# Substitutions in a nanobody directed at a Greek key protein

The target is a bacterial beta/gamma crystallin 'Greek key' domain-containing protein.

Target sequence: MRRIIYLLLVVAMMTTTITPASASNVHVVGGGNGTCTYDGYHDYFSDVVFASTQVNSGPCSTVKVEAKIKVNGSWTIRSWYGYSGYVERSWGYDDFNWTRHTVWGGPSPAVWKIY

Starting nanobody, numbered sequentially along the chain: EVQLLESGGGLVQAGDSLRLSCAASGRTSSIRTVGWFRQAPGKEREFVAAINLYFDRTYYADSVKGRFTISRDNAKNTVYLQMNSLKPEDTAIYYCAARRPRGGGKIDALEEYDYWGQGTQVTVSS

Predicted starting complex, target first:
């Protein structure tokens, strides 16, 4: 279950999940088809954000990357899917808030934001 | 721990070229992004250029686009800043800085960089 999986994997994962300013560098989704590790990432500069969602190991394949951005005066969410364990996308903006990352393959999708 | 050492600064004439080097030592596998910043006398430190070493993406301040090129040599753990068509306004102490892997951040924000070199002086005379 989630606590047991979290404890069993925490030896390698504890430093990444506890660090207050840390990126989501290594995350785990477990399920009937095995365990996946994955990362989300963005950087932004001037008026463009680059973002990615990546499966590092395991059988997960469907991923999504999203950005909350302001375009032509209005806040919106842009998104892009990947089906081979990887997606990257750049978006132009007037203002930027966060990216959101999704990995499917476990009993429920892993979803998290990076600000 | 990572140490950064800049080299290649000096006195040049307007229109000249200069190449700065940023040599990294220590736990260099923990670096994701290397940036160059500069500080002119009486001014705040400002962003010049950066390279993301994992995605191989480069970023440039508007004031240097088309004149400066950031690149790397992984075998030497060194990042370069090729500065062409230098202007007197480019006169500054140039610092290289490095950022540990993070889920994200603003490329030109000083607070996003964990390690800093001591700087190298570039002076461009008219």
């Amino acid at each position: 279950m989630r606590r047991i999986i979290y404890l069993l994997l925490v030896v390698a994962m504890m430093t990444t999940t506890i660090t207050p300013a840390s990126a989501s560098n290594v995350h785990v989704v477990g399920g009937g088809n095995g365990t996946c590790t994955y990362d989300g990432y963005h950087d932004y500069f001037s008026d463009v954000v680059f973002a990615s969602t990546q499966v590092n190991s395991g059988p997960c394949s469907t991923v999504k990357v999203e950005a909350k951005i302001k375009v032509n005066g209005s806040w919106t969410i842009r998104s892009w899917y990947g089906y081979s364990g990887y997606v990257e996308r750049s978006w132009g903006y007037d203002d930027f808030n966060w990216t959101r990352h999704t990995v499917w393959g476990g009993p429920s999708p892993a979803v998290w934001k990076i600000y | 721990e990572v140490q950064l050492l800049e080299s290649g600064g000096g006195l040049v004439q307007a229109g000249d070229s200069l190449r700065l080097s940023c040599a990294a030592s220590g736990r260099t596998s923990s670096i994701r992004t290397v940036g160059w910043f500069r500080q002119a006398p009486g001014k705040e430190r400002e962003f010049v250029a950066a390279i993301n070493l994992y995605f191989d993406r480069t970023y440039y301040a508007d004031s240097v686009k088309g004149r400066f090129t950031i690149s790397r040599d992984n075998a030497k753990n060194t990042v370069y800043l090729q500065m062409n068509s230098l202007k007197p306004e480019d006169t500054a102490i140039y610092y290289c800085a490095a950022r540990r892997p993070r889920g994200g951040g603003k490329i030109d924000a000083l607070e996003e960089y964990d390690y800093w070199g001591q700087g190298t002086q570039v002076t461009v005379s008219s």

All structures and binding outcomes are computed predictions rather than measurements.

## 1. Positions 52 and 103

The first variant changes binder Asn52 to Ser and Gly103 to Pro. Asn52 hydrogen-bonds to target Tyr41, and Gly103 pairs backbones with target His42. Together, the substitutions make for a better predicted binder, which becomes the parent.

Ser52 bonds to target Asp43, replacing binder Tyr59 there, while Pro103 keeps the backbone bond and contacts target Ile114. In the shifted pose, binder Tyr54 gains contacts with target Tyr41 and Ser52. The added packing may explain the gain.

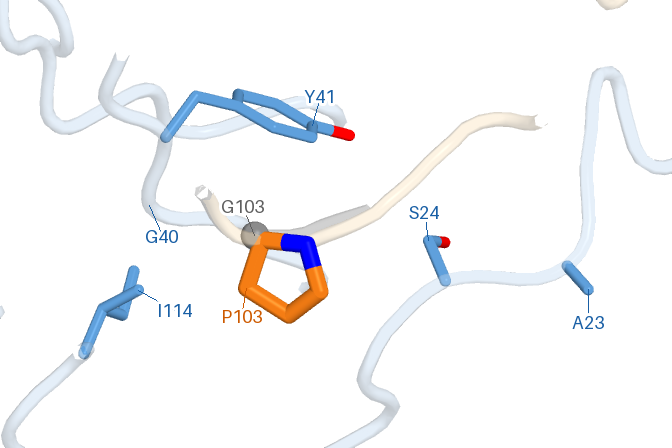
Gly103 to Pro near target Tyr41 and Ile114, with the old residue gray, the new orange and the target blue. Each close-up shows one of several predicted models, with close polar atoms joined by dashes; the text goes by what most predictions agree on, which may be fewer bonds.

## 2. Positions 32, 104 and 107

Arg32 changes to Glu, Gly104 to Ile and Ile107 to Tyr. On the target, Arg32 contacts Tyr41, Gly104 grazes His42 and Ile114, and Ile107 lies against Asp43 and Phe45 while pairing backbones with Tyr44. The predicted interaction is far weaker than the parent's.

No reliable pose emerges; crowding near the paired backbones is one possibility.

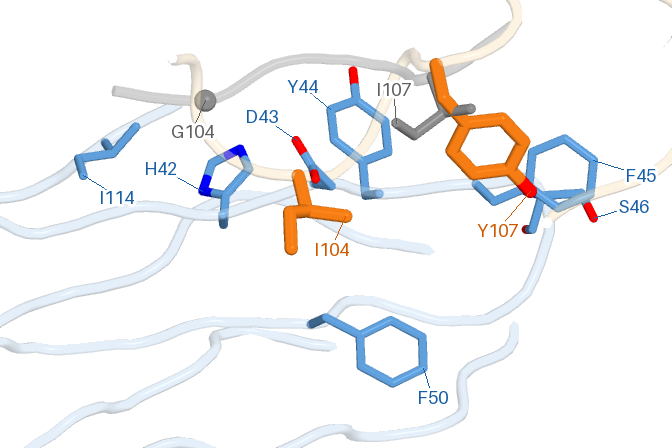
Ile107 to Tyr and Gly104 to Ile beside target His42 through Phe45.

## 3. Positions 52 and 55

Binder Ser52, bonded to target Asp43, changes to Leu, and Phe55 to Tyr. Phe55 covers a broad target patch including Tyr41, Phe50, Ser52 and Glu88. The model indicates severely impaired binding.

Placement is uncertain, but leucine cannot supply serine's hydroxyl, and tyrosine's may fit the patch poorly.

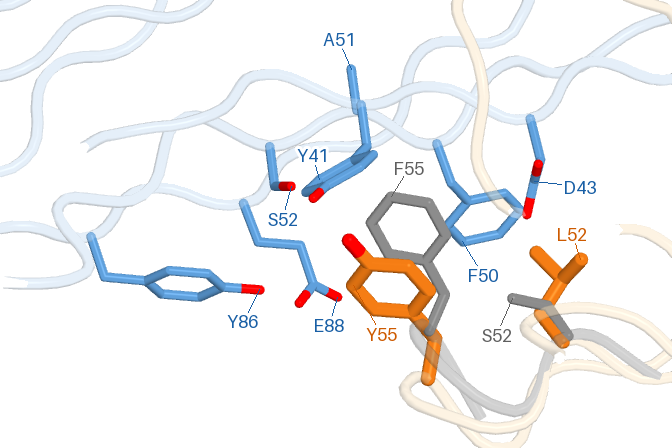
Phe55 to Tyr and Ser52 to Leu near target Asp43 and Phe50.

## 4. Positions 32 and 54

Arg32 changes to Ser and Tyr54 to Asn. Both original residues contact target Tyr41, and Tyr54 hydrogen-bonds to target Ser52 and Gln54. According to the model, binding decreases sharply.

The pose moves, leaving Ser32 without stable contact and Asn54 only brushing the target. These shorter side chains probably lack the necessary reach.

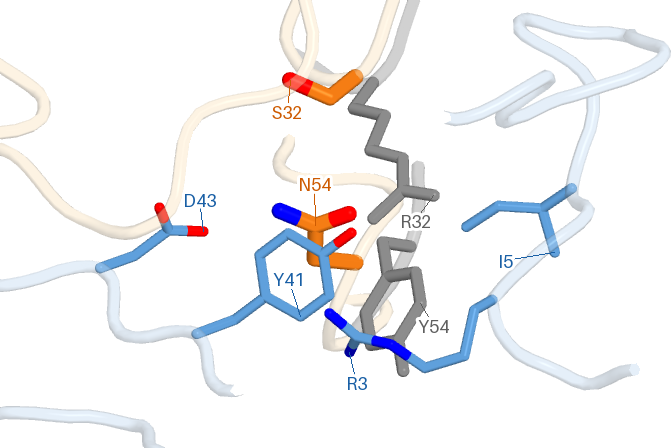
Tyr54 to Asn and Arg32 to Ser with target Tyr41 and Asp43.

## 5. Positions 32 and 55

Arg32, against target Tyr41, changes to Lys, and Phe55, on its broad patch, to Leu. The result is a far worse predicted binder.

Lys32 makes no lasting contact, Leu55 misses target Ser52 and Glu88, and binder Tyr54 loses its hydrogen bonds as the pose shifts. Conserving charge and hydrophobicity seems insufficient without the flat guanidinium and phenyl groups.

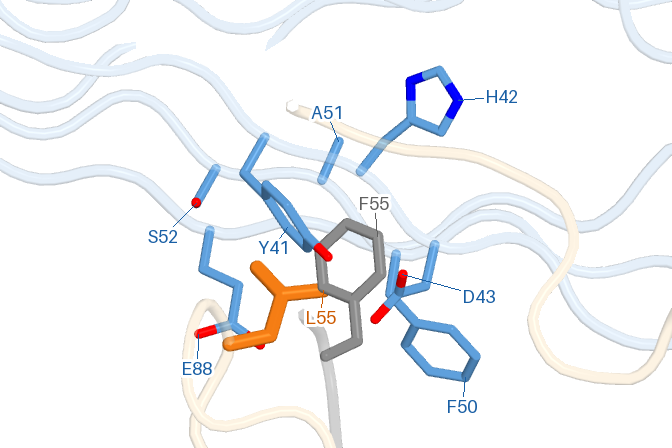
Phe55 to Leu among target Tyr41, Phe50 and Ser52.

## 6. Positions 55 and 107

Phe55 changes to Leu and Ile107 to Phe, altering residues that rest on target Phe50 and Phe45, respectively. The modeled interaction is much weaker than the parent's.

No dependable pose results. Leucine may underfill one site while phenylalanine crowds the other.

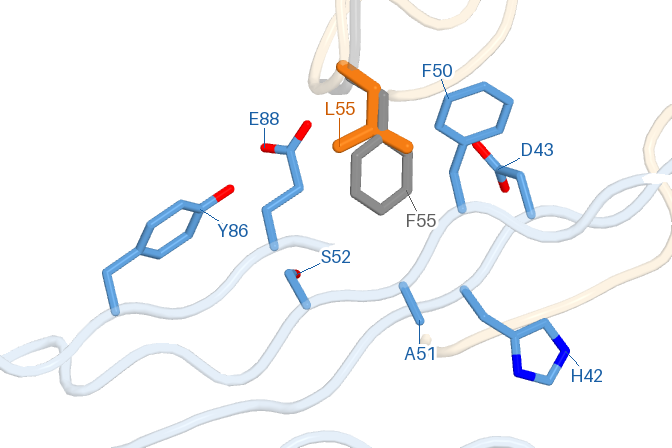
Phe55 to Leu beside target Phe50 and Ala51.

## 7. Positions 54 and 103

Tyr54, bonded to target Ser52 and Gln54, changes to Asn, and Pro103, contacting target His42 and Ile114, to Gln. The prediction is impaired binding.

Gln103 preserves proline's contacts in a shifted pose, whereas Asn54 merely skims target Tyr41 and Asp43. This suggests, without isolating it, a cost to losing tyrosine.

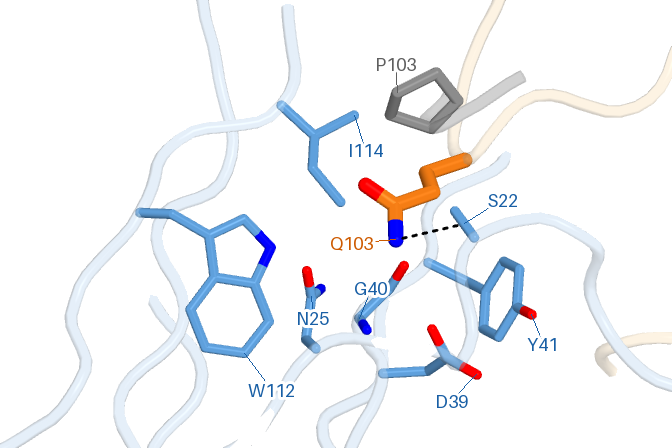
Pro103 to Gln near target Tyr41 and Ile114.

## 8. Positions 54 and 55

Tyr54 changes to Asn and Phe55 to Tyr; both original rings contact target Tyr41 and Ser52. In the model, this decreases binding.

Tyr55 hydrogen-bonds to target Ser52 but covers less of the patch, Asn54 disengages, and binder Ser52 loses target Asp43. The new contacts apparently cannot offset these losses.

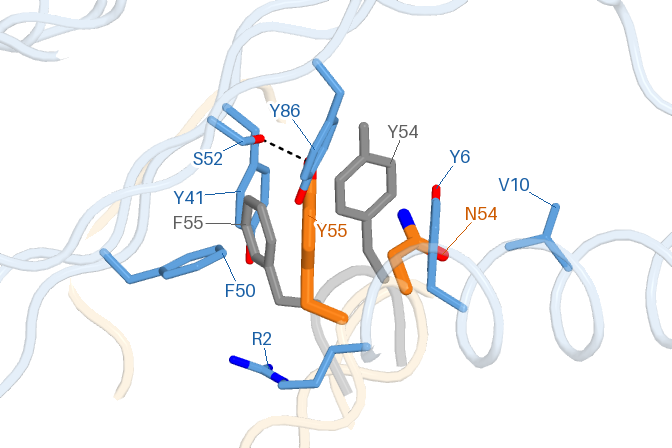
Phe55 to Tyr and Tyr54 to Asn with target Tyr41, Phe50 and Ser52.

## 9. Positions 55 and 107

Phe55 changes to Asn and Ile107 to Asp, replacing hydrophobic residues that both touch target Asp43. This makes for a far worse predicted binder.

The pose is unresolved. Polar replacements probably sacrifice packing, and Asp107 may repel the target's carboxylate.

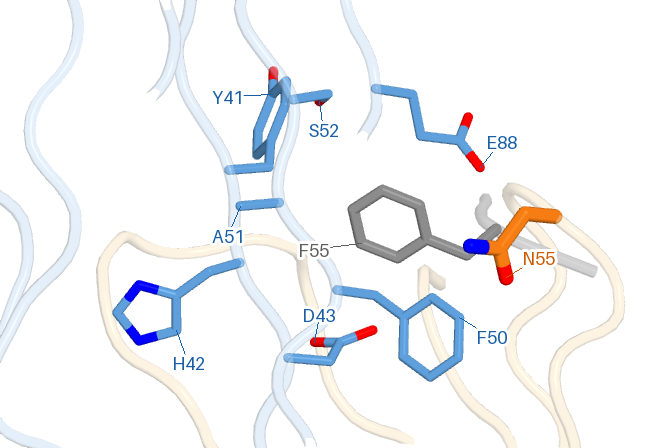
Phe55 to Asn near target Asp43 and Phe50.

## 10. Positions 54 and 55

Tyr54 changes to Ala and Phe55 to Thr, at their shared contact with target Tyr41 and Ser52. The computed interaction is far weaker than the parent's.

Ala54 has no persistent partner, and Thr55 scarcely reaches target Phe50. Small residues seem unable to cover this surface.

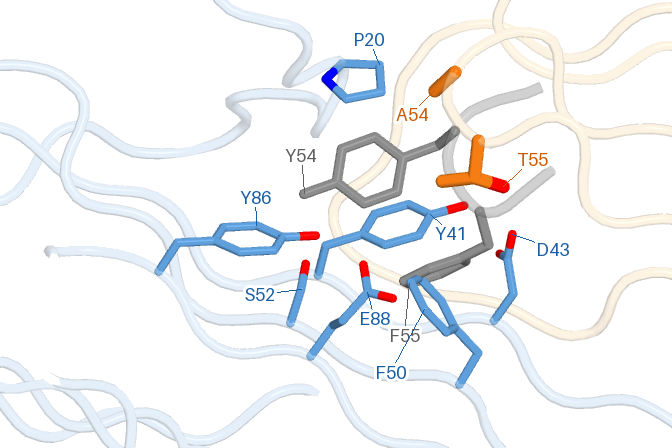
Phe55 to Thr and Tyr54 to Ala with target Tyr41 and Phe50.

## 11. Positions 102 and 107

Arg102, which grazes target Tyr41, changes to Pro, and Ile107, against target Asp43 and Phe45, to Val. The model indicates improved binding, and this variant becomes the parent.

Pro102 settles against target Asp39 and Tyr41, while Val107 keeps isoleucine's contacts and adds packing with target Tyr44. Binder Thr33 and Arg99 gain hydrogen bonds to target Tyr41. Proline may stiffen the loop favorably, although neither substitution is tested alone.

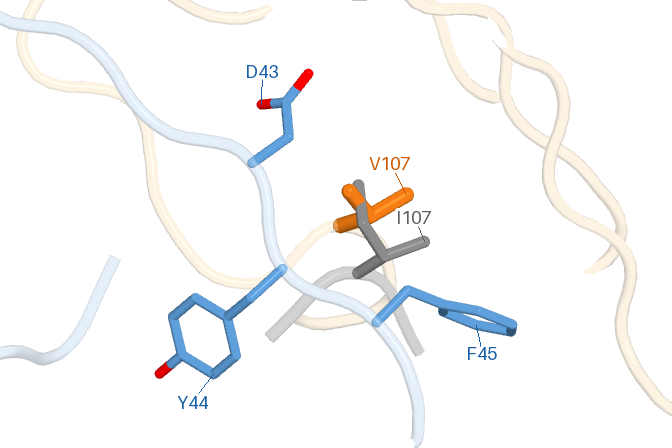
Ile107 to Val beside target Asp43, Tyr44 and Phe45.

## 12. Positions 32, 55 and 105

Arg32 changes to Lys, Phe55 to Tyr and Gly105 to Tyr. Arg32 now forms a salt bridge with target Asp39, Phe55 covers its patch, and Gly105 pairs backbones with target His42 and Tyr44. Modeled binding decreases steeply.

The binder cannot be placed reliably; a ring replacing glycine could obstruct backbone pairing.

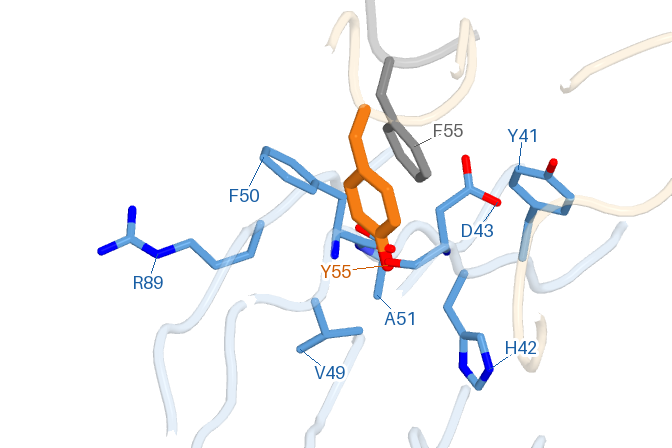
Phe55 to Tyr near target Tyr41 and Phe50.

## 13. Positions 106 and 108

Lys106, against target Tyr44, changes to Arg, and Asp108, against target Phe45, to Glu. The pair makes for a worse predicted binder.

Both contacts persist, although binder Pro102 loses its packing with target Tyr41. The contacts offer no clear explanation.

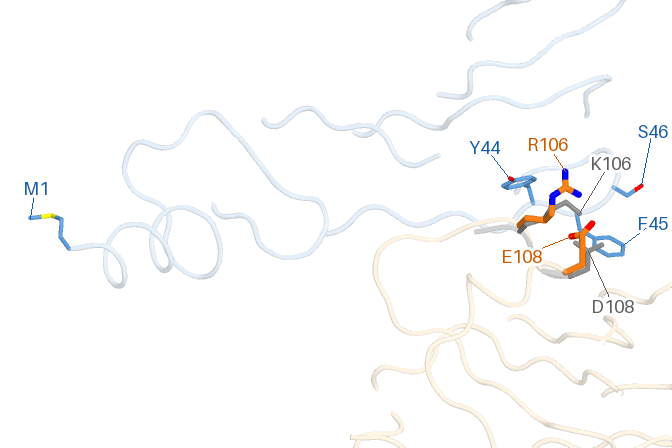
Asp108 to Glu and Lys106 to Arg beside target Tyr44 and Phe45.

## 14. Positions 57 and 107

Arg57, resting on target Phe50, changes to Glu, and Val107, spanning target Asp43 through Phe45, to Asn. The expected interaction is much weaker than the parent's.

Without a trustworthy pose, charge reversal and lost hydrophobic packing remain conjectures.

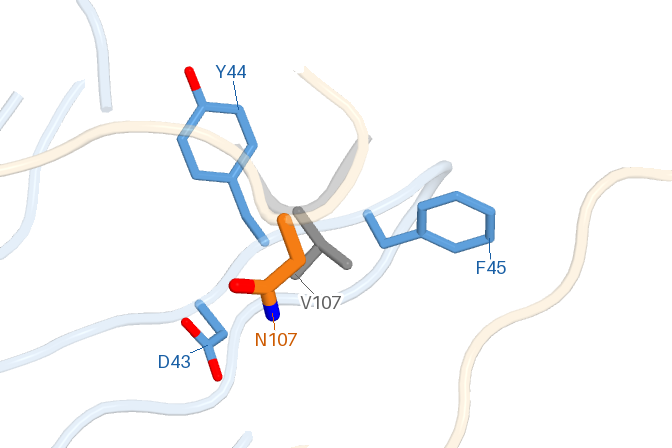
Val107 to Asn near target Asp43, Tyr44 and Phe45.

## 15. Positions 52 and 102

Binder Ser52, bonded to target Asp43, changes to Lys, and Pro102, against target Asp39 and Tyr41, to Val. The prediction is severely impaired binding.

The geometry is uncertain. Lysine may be too long despite its complementary charge, and valine may loosen the loop.

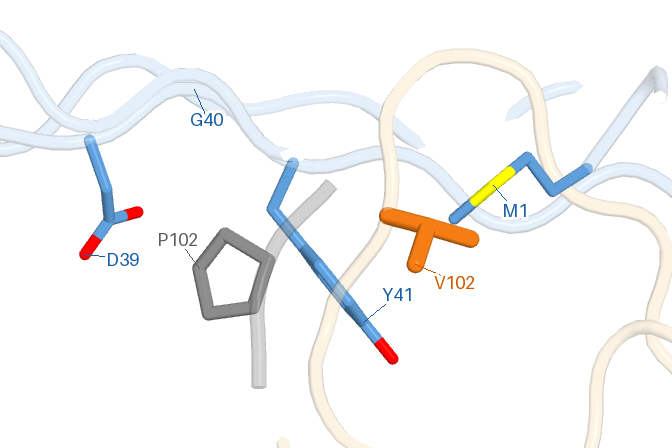
Pro102 to Val beside target Asp39 and Tyr41.

## 16. Positions 59 and 104

Tyr59, contacting target Phe45 and Phe50, changes to Thr, and Gly104, brushing target Tyr41 and His42, to Phe. According to the model, binding decreases greatly.

No convincing pose forms, perhaps because one ring is lost from an aromatic cluster and another is added where space is limited.

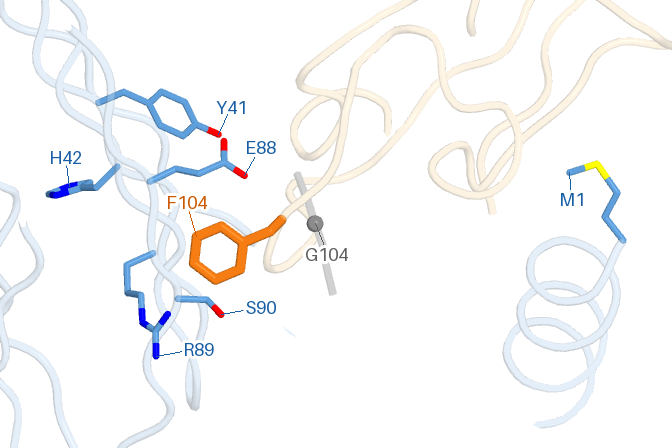
Gly104 to Phe near target Tyr41 and His42.

## 17. Positions 103, 107 and 112

Pro103 changes to Ser, Val107 back to Ile and Glu112 to Gly. On the target, Pro103 contacts His42 and Ile114, Val107 spans Asp43 through Phe45, and Glu112 grazes Arg2 and Arg3. The result is a better predicted binder and the new parent.

Ser103 makes only light contacts, Gly112 makes no stable ones, and Ile107 retains backbone pairing. Binder Pro102 leaves target Asp39 and Tyr41 for backbone bonds with target His27 and Val28. Added flexibility may permit this rearrangement.

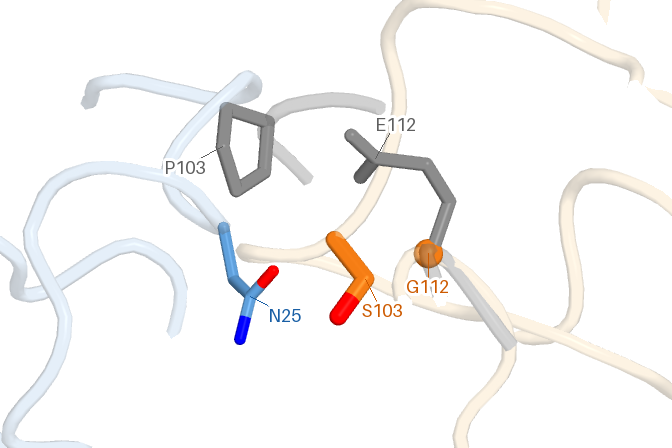
Pro103 to Ser and Glu112 to Gly with target Asn25.

## 18. Positions 55, 57 and 105

Phe55 changes to Arg, Arg57 to Tyr and Gly105 to Phe. Phe55 and Arg57 contact target Phe50, while Gly105 bonds to target His42 and Tyr44. The predicted interaction is far weaker than the parent's.

Placement is unreliable; a buried charge or obstructed backbone pairing could be responsible.

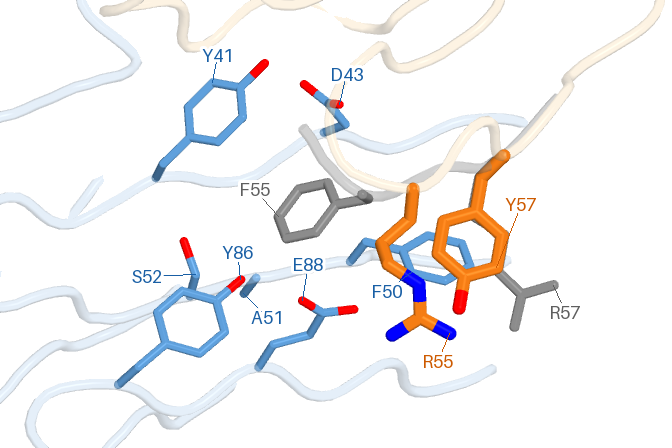
Phe55 to Arg and Arg57 to Tyr near target Tyr41 and Phe50.

## What the predictions favor

Variant 17 is the best design, with far better predicted binding than the start. It carries Asn52 to Ser, Arg102 to Pro, Gly103 to Ser and Glu112 to Gly.

Final sequence: EVQLLESGGGLVQAGDSLRLSCAASGRTSSIRTVGWFRQAPGKEREFVAAISLYFDRTYYADSVKGRFTISRDNAKNTVYLQMNSLKPEDTAIYYCAARRPPSGGKIDALEGYDYWGQGTQVTVSS

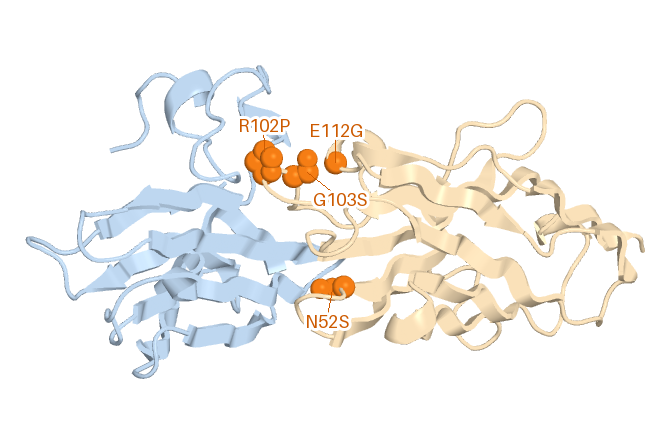
The final complex, with the target pale blue, the binder pale orange and side chains that differ from the start as orange spheres.

Because substitutions always come in groups, individual preferences are inferred. The predictions favor aromatic binder residues over the target's strands: Tyr54 bonding to target Ser52 and Gln54, Phe55 covering target Tyr41 and Phe50, and Tyr59 and framework Phe47 against target Phe45. Binder Ser52 supplies a small hydrogen-bond donor to target Asp43, Arg32 and Arg99 form salt bridges with target Asp39 and Asp43, respectively, and Arg57 rests on target Phe50.

In the binder's CDR3 loop, they favor proline at 102, glycine at 104 and 105, and isoleucine or valine at 107, preserving backbone pairing with target His42 and Tyr44. Lys106 and Asp108 are preferred to their longer counterparts. They disfavor bulk at binder positions 52, 104 and 105, aromatic or polar residues at 107, and even conservative replacement of Arg32 or Phe55.